# Fitting a minibinder to a RelE/ParE family toxin

A binder for this site must cover greasy aliphatic and aromatic side chains while accommodating the charged groups among them. The target is a type II toxin-antitoxin system RelE/ParE family toxin from Algoriphagus, and the binder is an 83-residue minibinder with three helices. All structures and binding changes here come from a computer model's assessment of each variant, not from measurement.

Target sequence: MARKQIVWSNLASTELASILDFYTVRNNSSRYSLKLLDEIEKVVSALIDNEHLGRLATNKFTRILPFKYYLIFYEVNQHQIEIISIWDNRQNPERKKVH

Starting binder: NELKKMKEALEKFKSKFKLSKALEAYIDYLIKAVEDEMKGDKGSSKKNEKELWEYLRNLAEEERKENEGEEERRRRRLRLLLQ

Modelled complex:
Amino acid sequence: MARKQIVWSNLASTELASILDFYTVRNNSSRYSLKLLDEIEKVVSALIDNEHLGRLATNKFTRILPFKYYLIFYEVNQHQIEIISIWDNRQNPERKKVH
Amino acid sequence: NELKKMKEALEKFKSKFKLSKALEAYIDYLIKAVEDEMKGDKGSSKKNEKELWEYLRNLAEEERKENEGEEERRRRRLRLLLQ
Repeated sequence: MARKQIVWSNLASTELASILDFYTVRNNSSRYSLKLLDEIEKVVSALIDNEHLGRLATNKFTRILPFKYYLIFYEVNQHQIEIISIWDNRQNPERKKVH
Repeated sequence: NELKKMKEALEKFKSKFKLSKALEAYIDYLIKAVEDEMKGDKGSSKKNEKELWEYLRNLAEEERKENEGEEERRRRRLRLLLQ
């Protein structure tokens, strides 16, 4: 069985870049942004072997996987798993994170 | 050893996924920054950082404008799923 390709939508890509930029600017260092990127890569790559890991949303085709303060929205089709959005579960990625 | 792990993570992310132009450019910037740290060339990397951030912001803005309708439609659909 061929493994599916992970594809980042333009929305999810823009959201990720904004998240990484926010922490890099806030911390005056890219160290946390790089750590976060590594963690996101690992959790998203796990979908290749476990595409049902996220809960099925009410629309019956979008799946939702919680990760840290984010919800990862993704959709599965025959050839790919598309990352649709990285949604700030606190609904404002510019707000200060609670640690 | 930590810098090597960071570079590997960035390269892995870039190689495993299909990325937008803006995200790819941001990842390439981070790879270069880590490479400069590994060589001890910290002053050079820091001096050009402001120009690179401006370039990345402009590139991300261009992609947002090109995909504005699609992104807004997707955002609306996702809001409904969280209601």

Mutations are always in the binder, and target residues are identified as such. Each trial is compared with the parent sequence, the best design so far.

## Trial 1

Q: Does L23V + E71M improve, impair or maintain binding?

A: It likely maintains it, so the parent sequence stays. In helix 2, the shorter V23 keeps target S13 but loses L16. In helix 3, M71 adds target N10 and T14 to the existing L11 contact. Loss and gain may cancel.

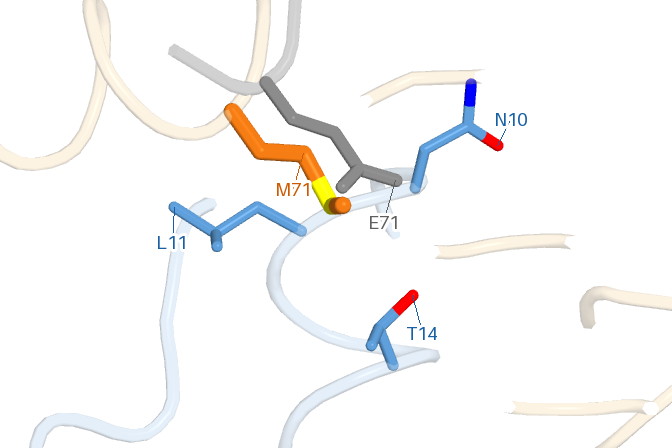
E71M beside target N10, L11 and T14, with the old side chain gray, the new one orange and target residues blue. Dashes in these pictures mark polar contacts in a single prediction; some don't hold up in repeat predictions, and the text doesn't count them.

## Trial 2

Q: Would F13L + L30R lose grip on the target?

A: Yes, its predicted grip loosens, and the model cannot place it reliably. F13 in helix 1 lies against target W8, L37 and E41, and L30 in helix 2 against target L34. Losing a ring or adding charge could each spoil this largely nonpolar packing.

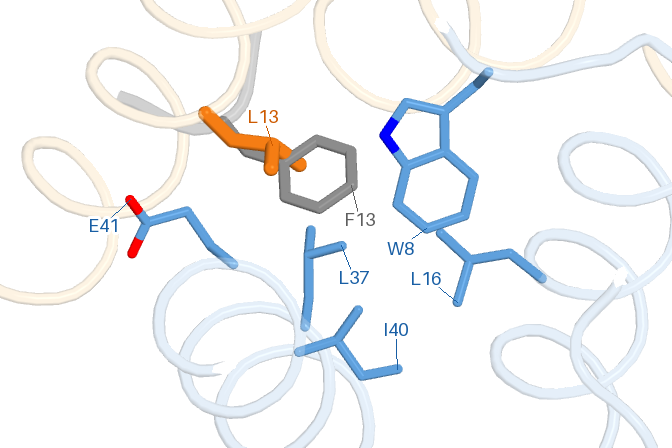
F13L with target W8, L16, L37 and E41.

## Trial 3

Q: What happens to binding with F13I + F17V?

A: It is predicted to weaken, with no dependable pose. F17, in the loop after helix 1, covers target I6, W8, E41 and V44, and F13 also meets W8. Both replacements stay hydrophobic, suggesting that size or ring shape matters.

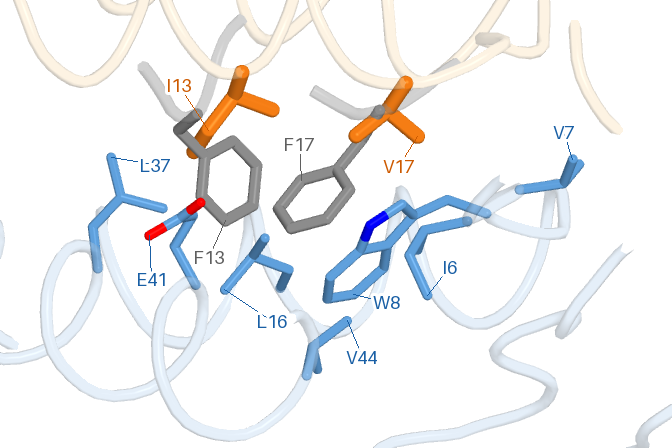
F13I and F17V with target I6, W8, L37 and V44.

## Trial 4

Q: Should we worry that L30E + R75Y might harm binding?

A: Yes, binding is predicted to worsen, and the pose is uncertain. Glutamate puts a charge where L30 meets the nonpolar target L34. R75 in helix 3 only grazes target L11, but its replacement may contribute too.

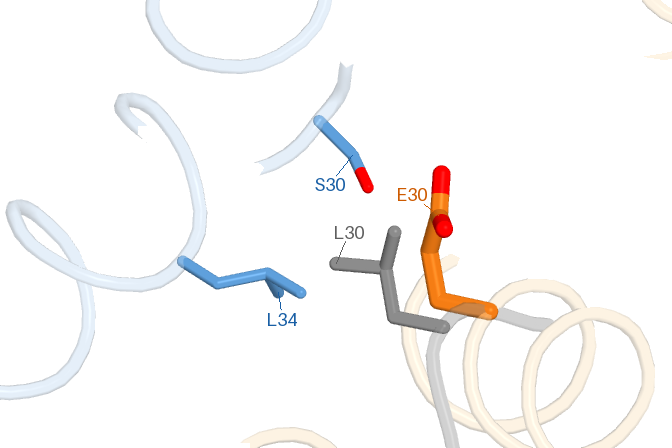
L30E with target S30 and L34.

## Trial 5

Q: Is K4Q + K18V preferable to the parent sequence?

A: Yes, it is predicted to bind better and becomes the parent sequence. Position 4 in helix 1 has no lasting target contact either way. Loop residue V18 keeps the backbone hydrogen bonds to target I6 and W8, still packs on V7, and adds Q5. Valine favors extended backbones, which may suit pairing with this target strand.

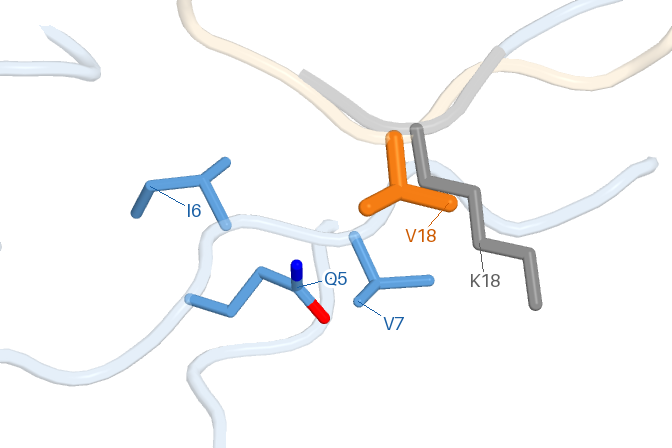
K18V with target Q5, I6 and V7.

## Trial 6

Q: Does F13L + R79L improve, impair or maintain binding?

A: It likely impairs it, leaving no trustworthy pose. F13 sits against target W8, L16, L37 and E41, and R79 in the tail against target W87. F13L has now fared badly with two different partners, which implicates the lost ring without isolating it.

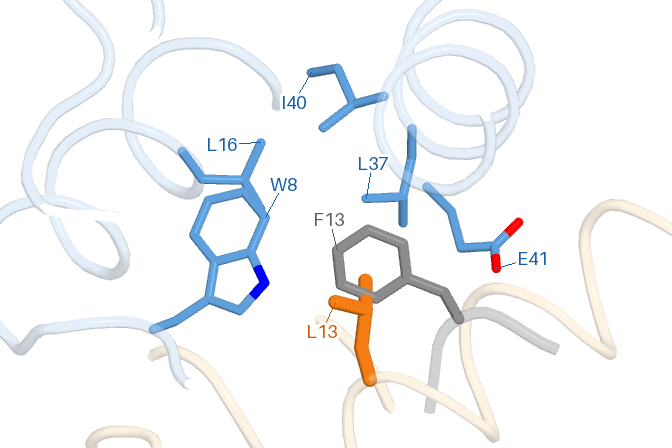
F13L with target W8, L16, L37 and E41.

## Trial 7

Q: Would F17D + L30G lose grip on the target?

A: Yes, a looser grip is predicted, with no settled pose. Aspartate replaces the ring covering target I6, W8 and V44, and may repel target E41. L30 only brushes target L34 here, but glycine could destabilize helix 2.

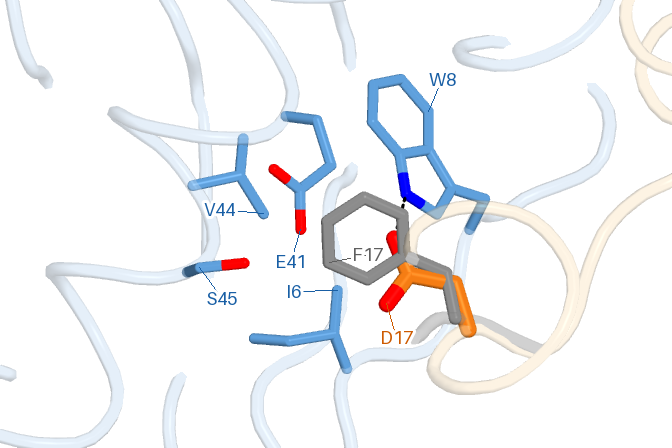
F17D with target I6, W8, E41 and V44.

## Trial 8

Q: What happens to binding with V18N + L78Y?

A: Predicted binding gets much weaker, and placement is unreliable. Asparagine is less suited than valine to strand pairing. In helix 3, tyrosine brings a hydroxyl to where L78 meets target F73, I84 and W87. Either could be costly.

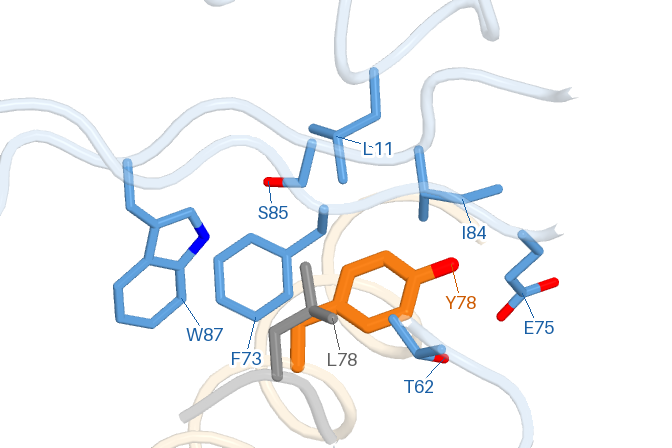
L78Y with target F73, I84 and W87.

## Trial 9

Q: Is there reason to fear that L10Q + V18K + Y26F + L78F harms binding?

A: Yes, it is predicted to bind worse, without a clear pose. Glutamine makes helix 1 polar where L10 meets target L34 and L37, and V18K undoes a retained mutation. Y26, beside target L20, loses its hydroxyl, while position 78 gains a ring. The effects cannot be separated.

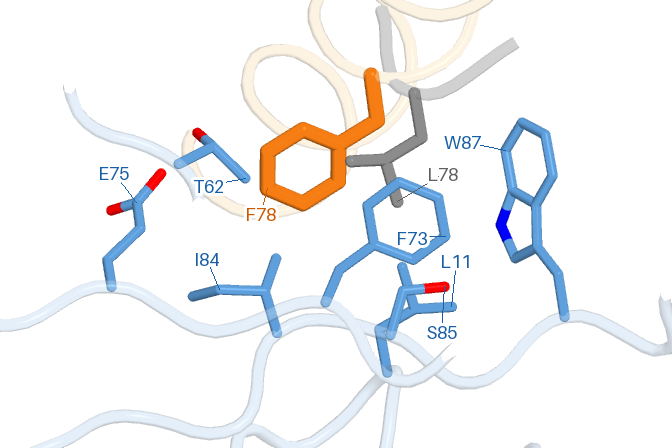
L78F with target F73, I84 and W87.

## Trial 10

Q: Is L23K + I27F preferable to the parent sequence?

A: No, the parent sequence is predicted to bind far better, and the variant's pose is unresolved. In helix 2, L23 meets target S13 and L16, and I27 meets target L37. Lysine may bury a charge, and phenylalanine may crowd the interface.

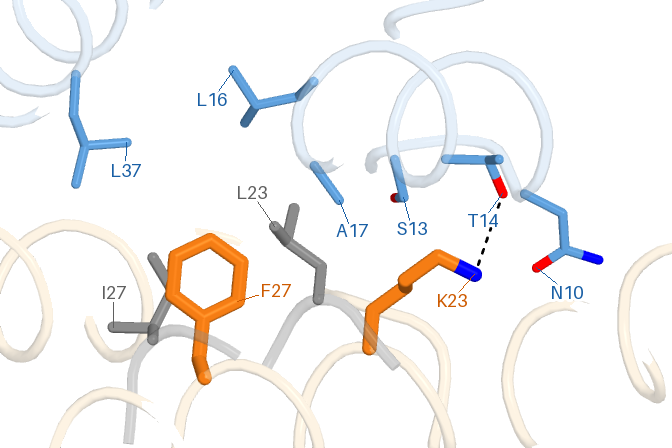
L23K and I27F with target S13, L16 and L37.

## Trial 11

Q: Does N67S + R75K improve, impair or maintain binding?

A: It likely impairs it, with no convincing pose. In helix 3, N67 hydrogen-bonds to target N10, and R75 rests on target W87. Serine may fall short, and lysine keeps the charge but lacks the flat guanidinium group that suits aromatic rings.

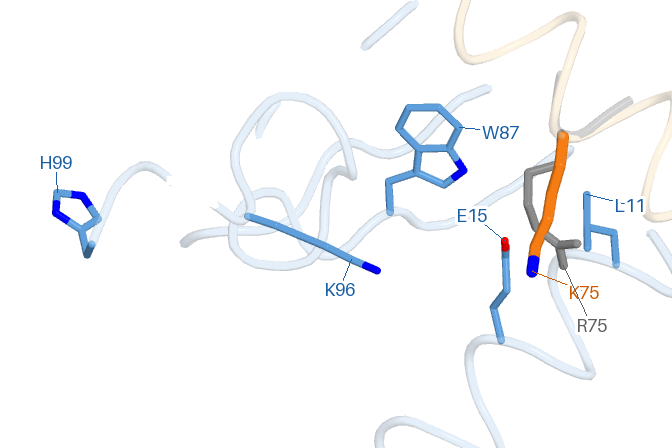
R75K with target L11, E15 and W87.

## Trial 12

Q: Would W53L + R74V lose grip on the target?

A: No, its predicted grip tightens, making it the parent sequence. In helix 3, L53 touches target T24 where tryptophan touched D21. V74 keeps target L11 but gives up I84 and a salt bridge to E82. Elsewhere, binder R77 pairs with target E75, and binder Y26 hydrogen-bonds to target T24. Smaller side chains may let the helices settle better.

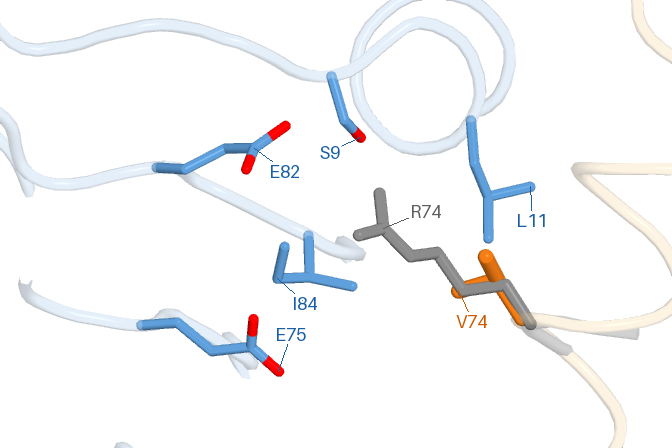
R74V with target L11, E82 and I84.

## Trial 13

Q: What happens to binding with E71R + V74F + R77Y + R79G?

A: It is predicted to weaken sharply. R71 still touches target L11, while F74 moves to target F73, I84 and S85. Y77 loses the hydrogen bond to target T62 and the salt bridge to E75, and G79 loses target W87. The new ring contacts apparently cannot offset the losses.

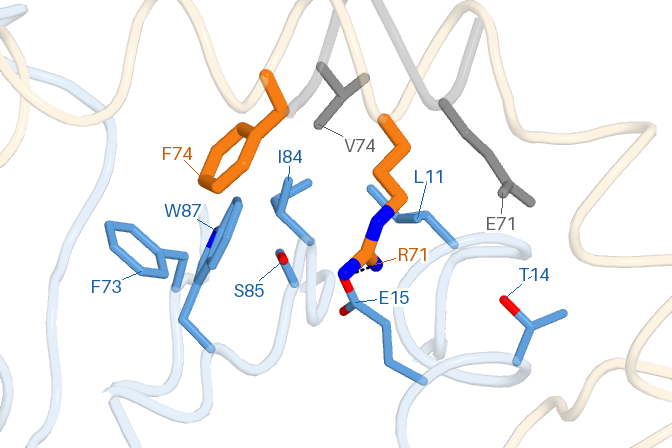
E71R and V74F with target L11, F73, I84 and S85.

## Trial 14

Q: Should we worry that A9N + E71R + L78F + L81P might harm binding?

A: No, it is predicted to enhance binding greatly and becomes the parent sequence. The pose shifts. R71 adds target W87 and a salt bridge to E15, an acid that glutamate could not pair with. F78 moves from target I84 and W87 toward A57, T62 and H99, keeping F73. In the tail, position 81 leaves target A57, N59 and T62 for Q91 and N92. N9 in helix 1, like alanine, scarcely reaches target D38.

Both E71R and L78F appeared in weaker variants, so their value probably depends on the surrounding sequence and pose.

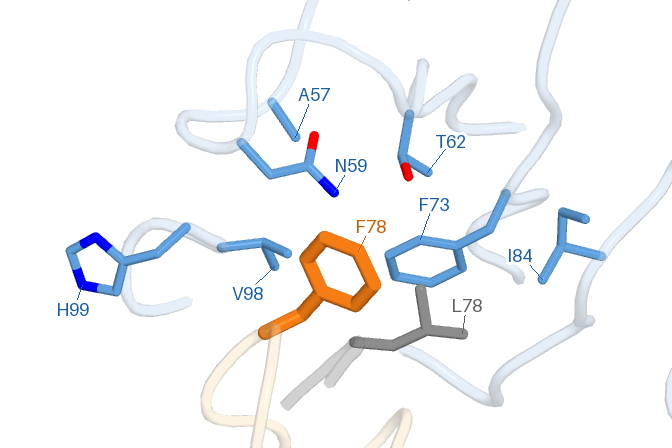
L78F with target A57, T62, F73 and H99.

## Trial 15

Q: Is K32Q + V34I preferable to the parent sequence?

A: No, the two are predicted to bind about equally, so the parent sequence stays. In helix 2, neither residue at 32 steadily engages the target, and I34 touches target L34 as valine does.

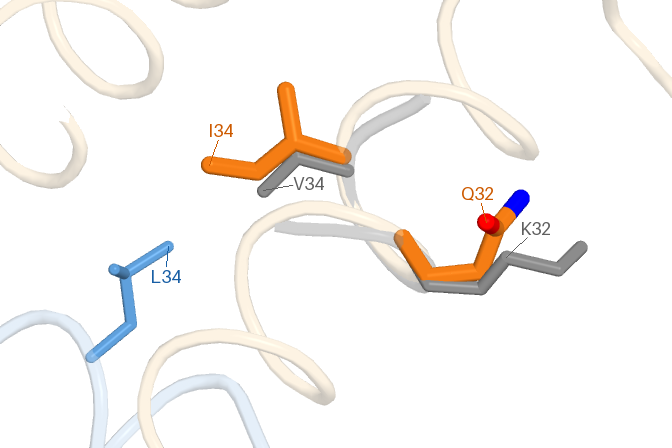
K32Q and V34I with target L34.

## Trial 16

Q: Does R57Y + R71T improve, impair or maintain binding?

A: It likely impairs it severely. In helix 3, Y57 loses the salt bridge to target D21 and packing on V25. T71 loses target E15 and W87 and hardly reaches L11. Removing two charge pairs plausibly explains the drop.

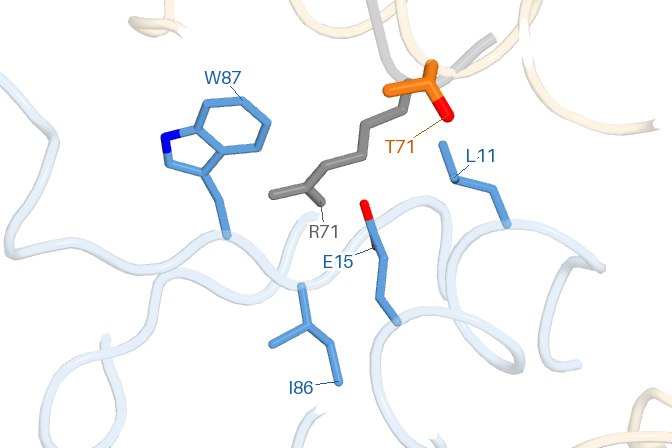
R71T with target L11, E15 and W87.

## Trial 17

Q: Would V74F + R75F + P81Y + Q83T lose grip on the target?

A: Yes, its predicted grip loosens greatly. F74 trades target S85 and W87 for T62, F73 and I84, while F75 adds target F73 and S85 to W87. Y81 leaves target Q91 and N92, and T83 loses target W87 and a hydrogen bond to the D88 backbone. The extra rings may dislodge the tail.

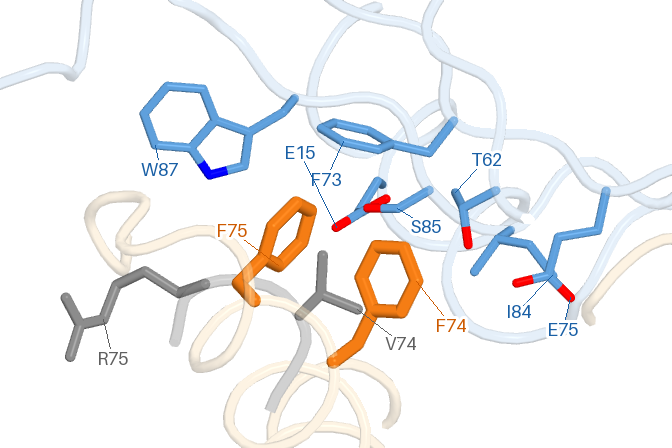
V74F and R75F with target F73, I84, S85 and W87.

## Trial 18

Q: What happens to binding with E63V + R75Q?

A: It is predicted to get much weaker. V63 in helix 3 still touches target T14 but cannot hydrogen-bond to it, while Q75 stays on target W87 without a charge. Binder S20 and Y26 also lose hydrogen bonds, to target S13 and the L20 backbone respectively, suggesting a wider disturbance.

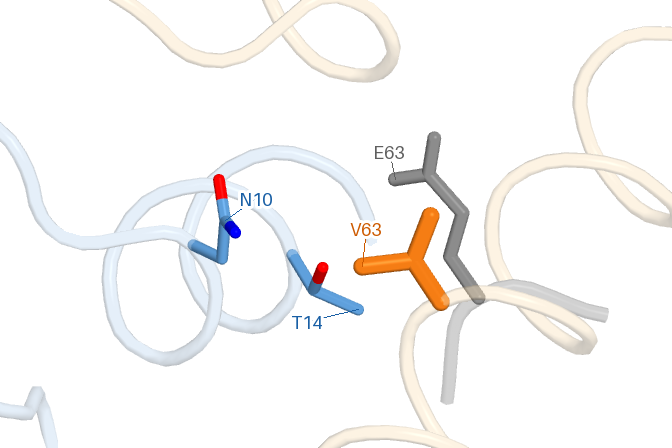
E63V with target N10 and T14.

## Trial 19

Q: Is there reason to fear that R57Q + Q83N harms binding?

A: Yes, binding is predicted to worsen. Q57 still touches target D21 but loses the salt bridge and target V25. The shorter N83 keeps target W87 but no longer reaches D88. Charge and reach both seem to matter.

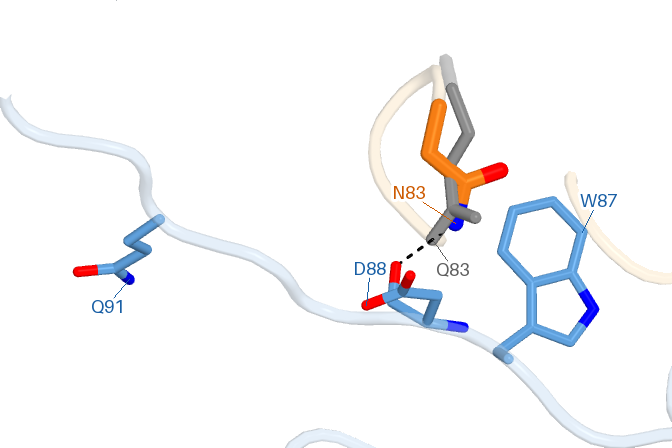
Q83N with target W87, D88 and Q91.

## What this target wants

The best design comes from trial 14 and carries K4Q + A9N + K18V + W53L + E71R + R74V + L78F + L81P. Its modelled interface is confident, and its predicted binding is far better than the starting binder's.

Final binder: NELQKMKENLEKFKSKFVLSKALEAYIDYLIKAVEDEMKGDKGSSKKNEKELLEYLRNLAEEERKENEGERERVRRRFRLPLQ

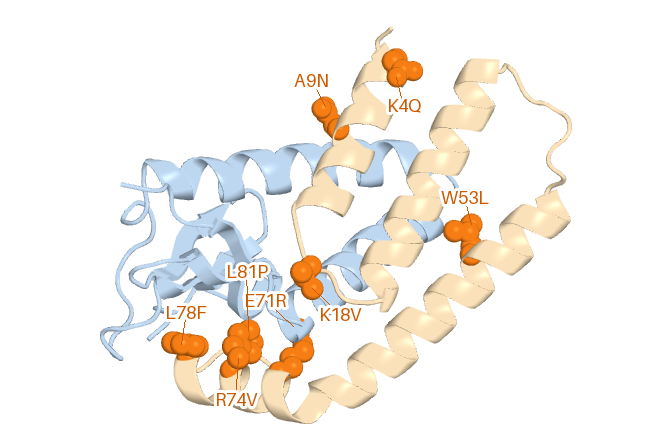
The final complex, with the target pale blue, the binder pale orange and side chains that differ from the start as orange spheres.

The predictions favor a hydrophobic center, with binder F13 and F17 against target W8, and aliphatic residues at binder positions 10, 23, 27 and 30 facing target L16, L34 and L37. Valine is favored at 18, although its strand contacts do not persist in the final model.

Along helix 3, they favor arginines at 57 and 71 for target D21 and E15, and hydrogen-bonding side chains at 63 and 67 for target T14 and N10. Binder L53 meets target T24, while V74 and R75 cover target W87. In the final pose, binder F78 lies against target F73, P81 meets target Q91 and N92, and Q83 reaches the target D88 backbone.

Since every trial combines mutations, individual preferences remain inferences. The predictions argue against shrinking the two central rings, putting charge into the hydrophobic center, placing phenylalanine at 74, replacing R75, or removing the charges and hydrogen bonds that hold helix 3 and the tail to the target.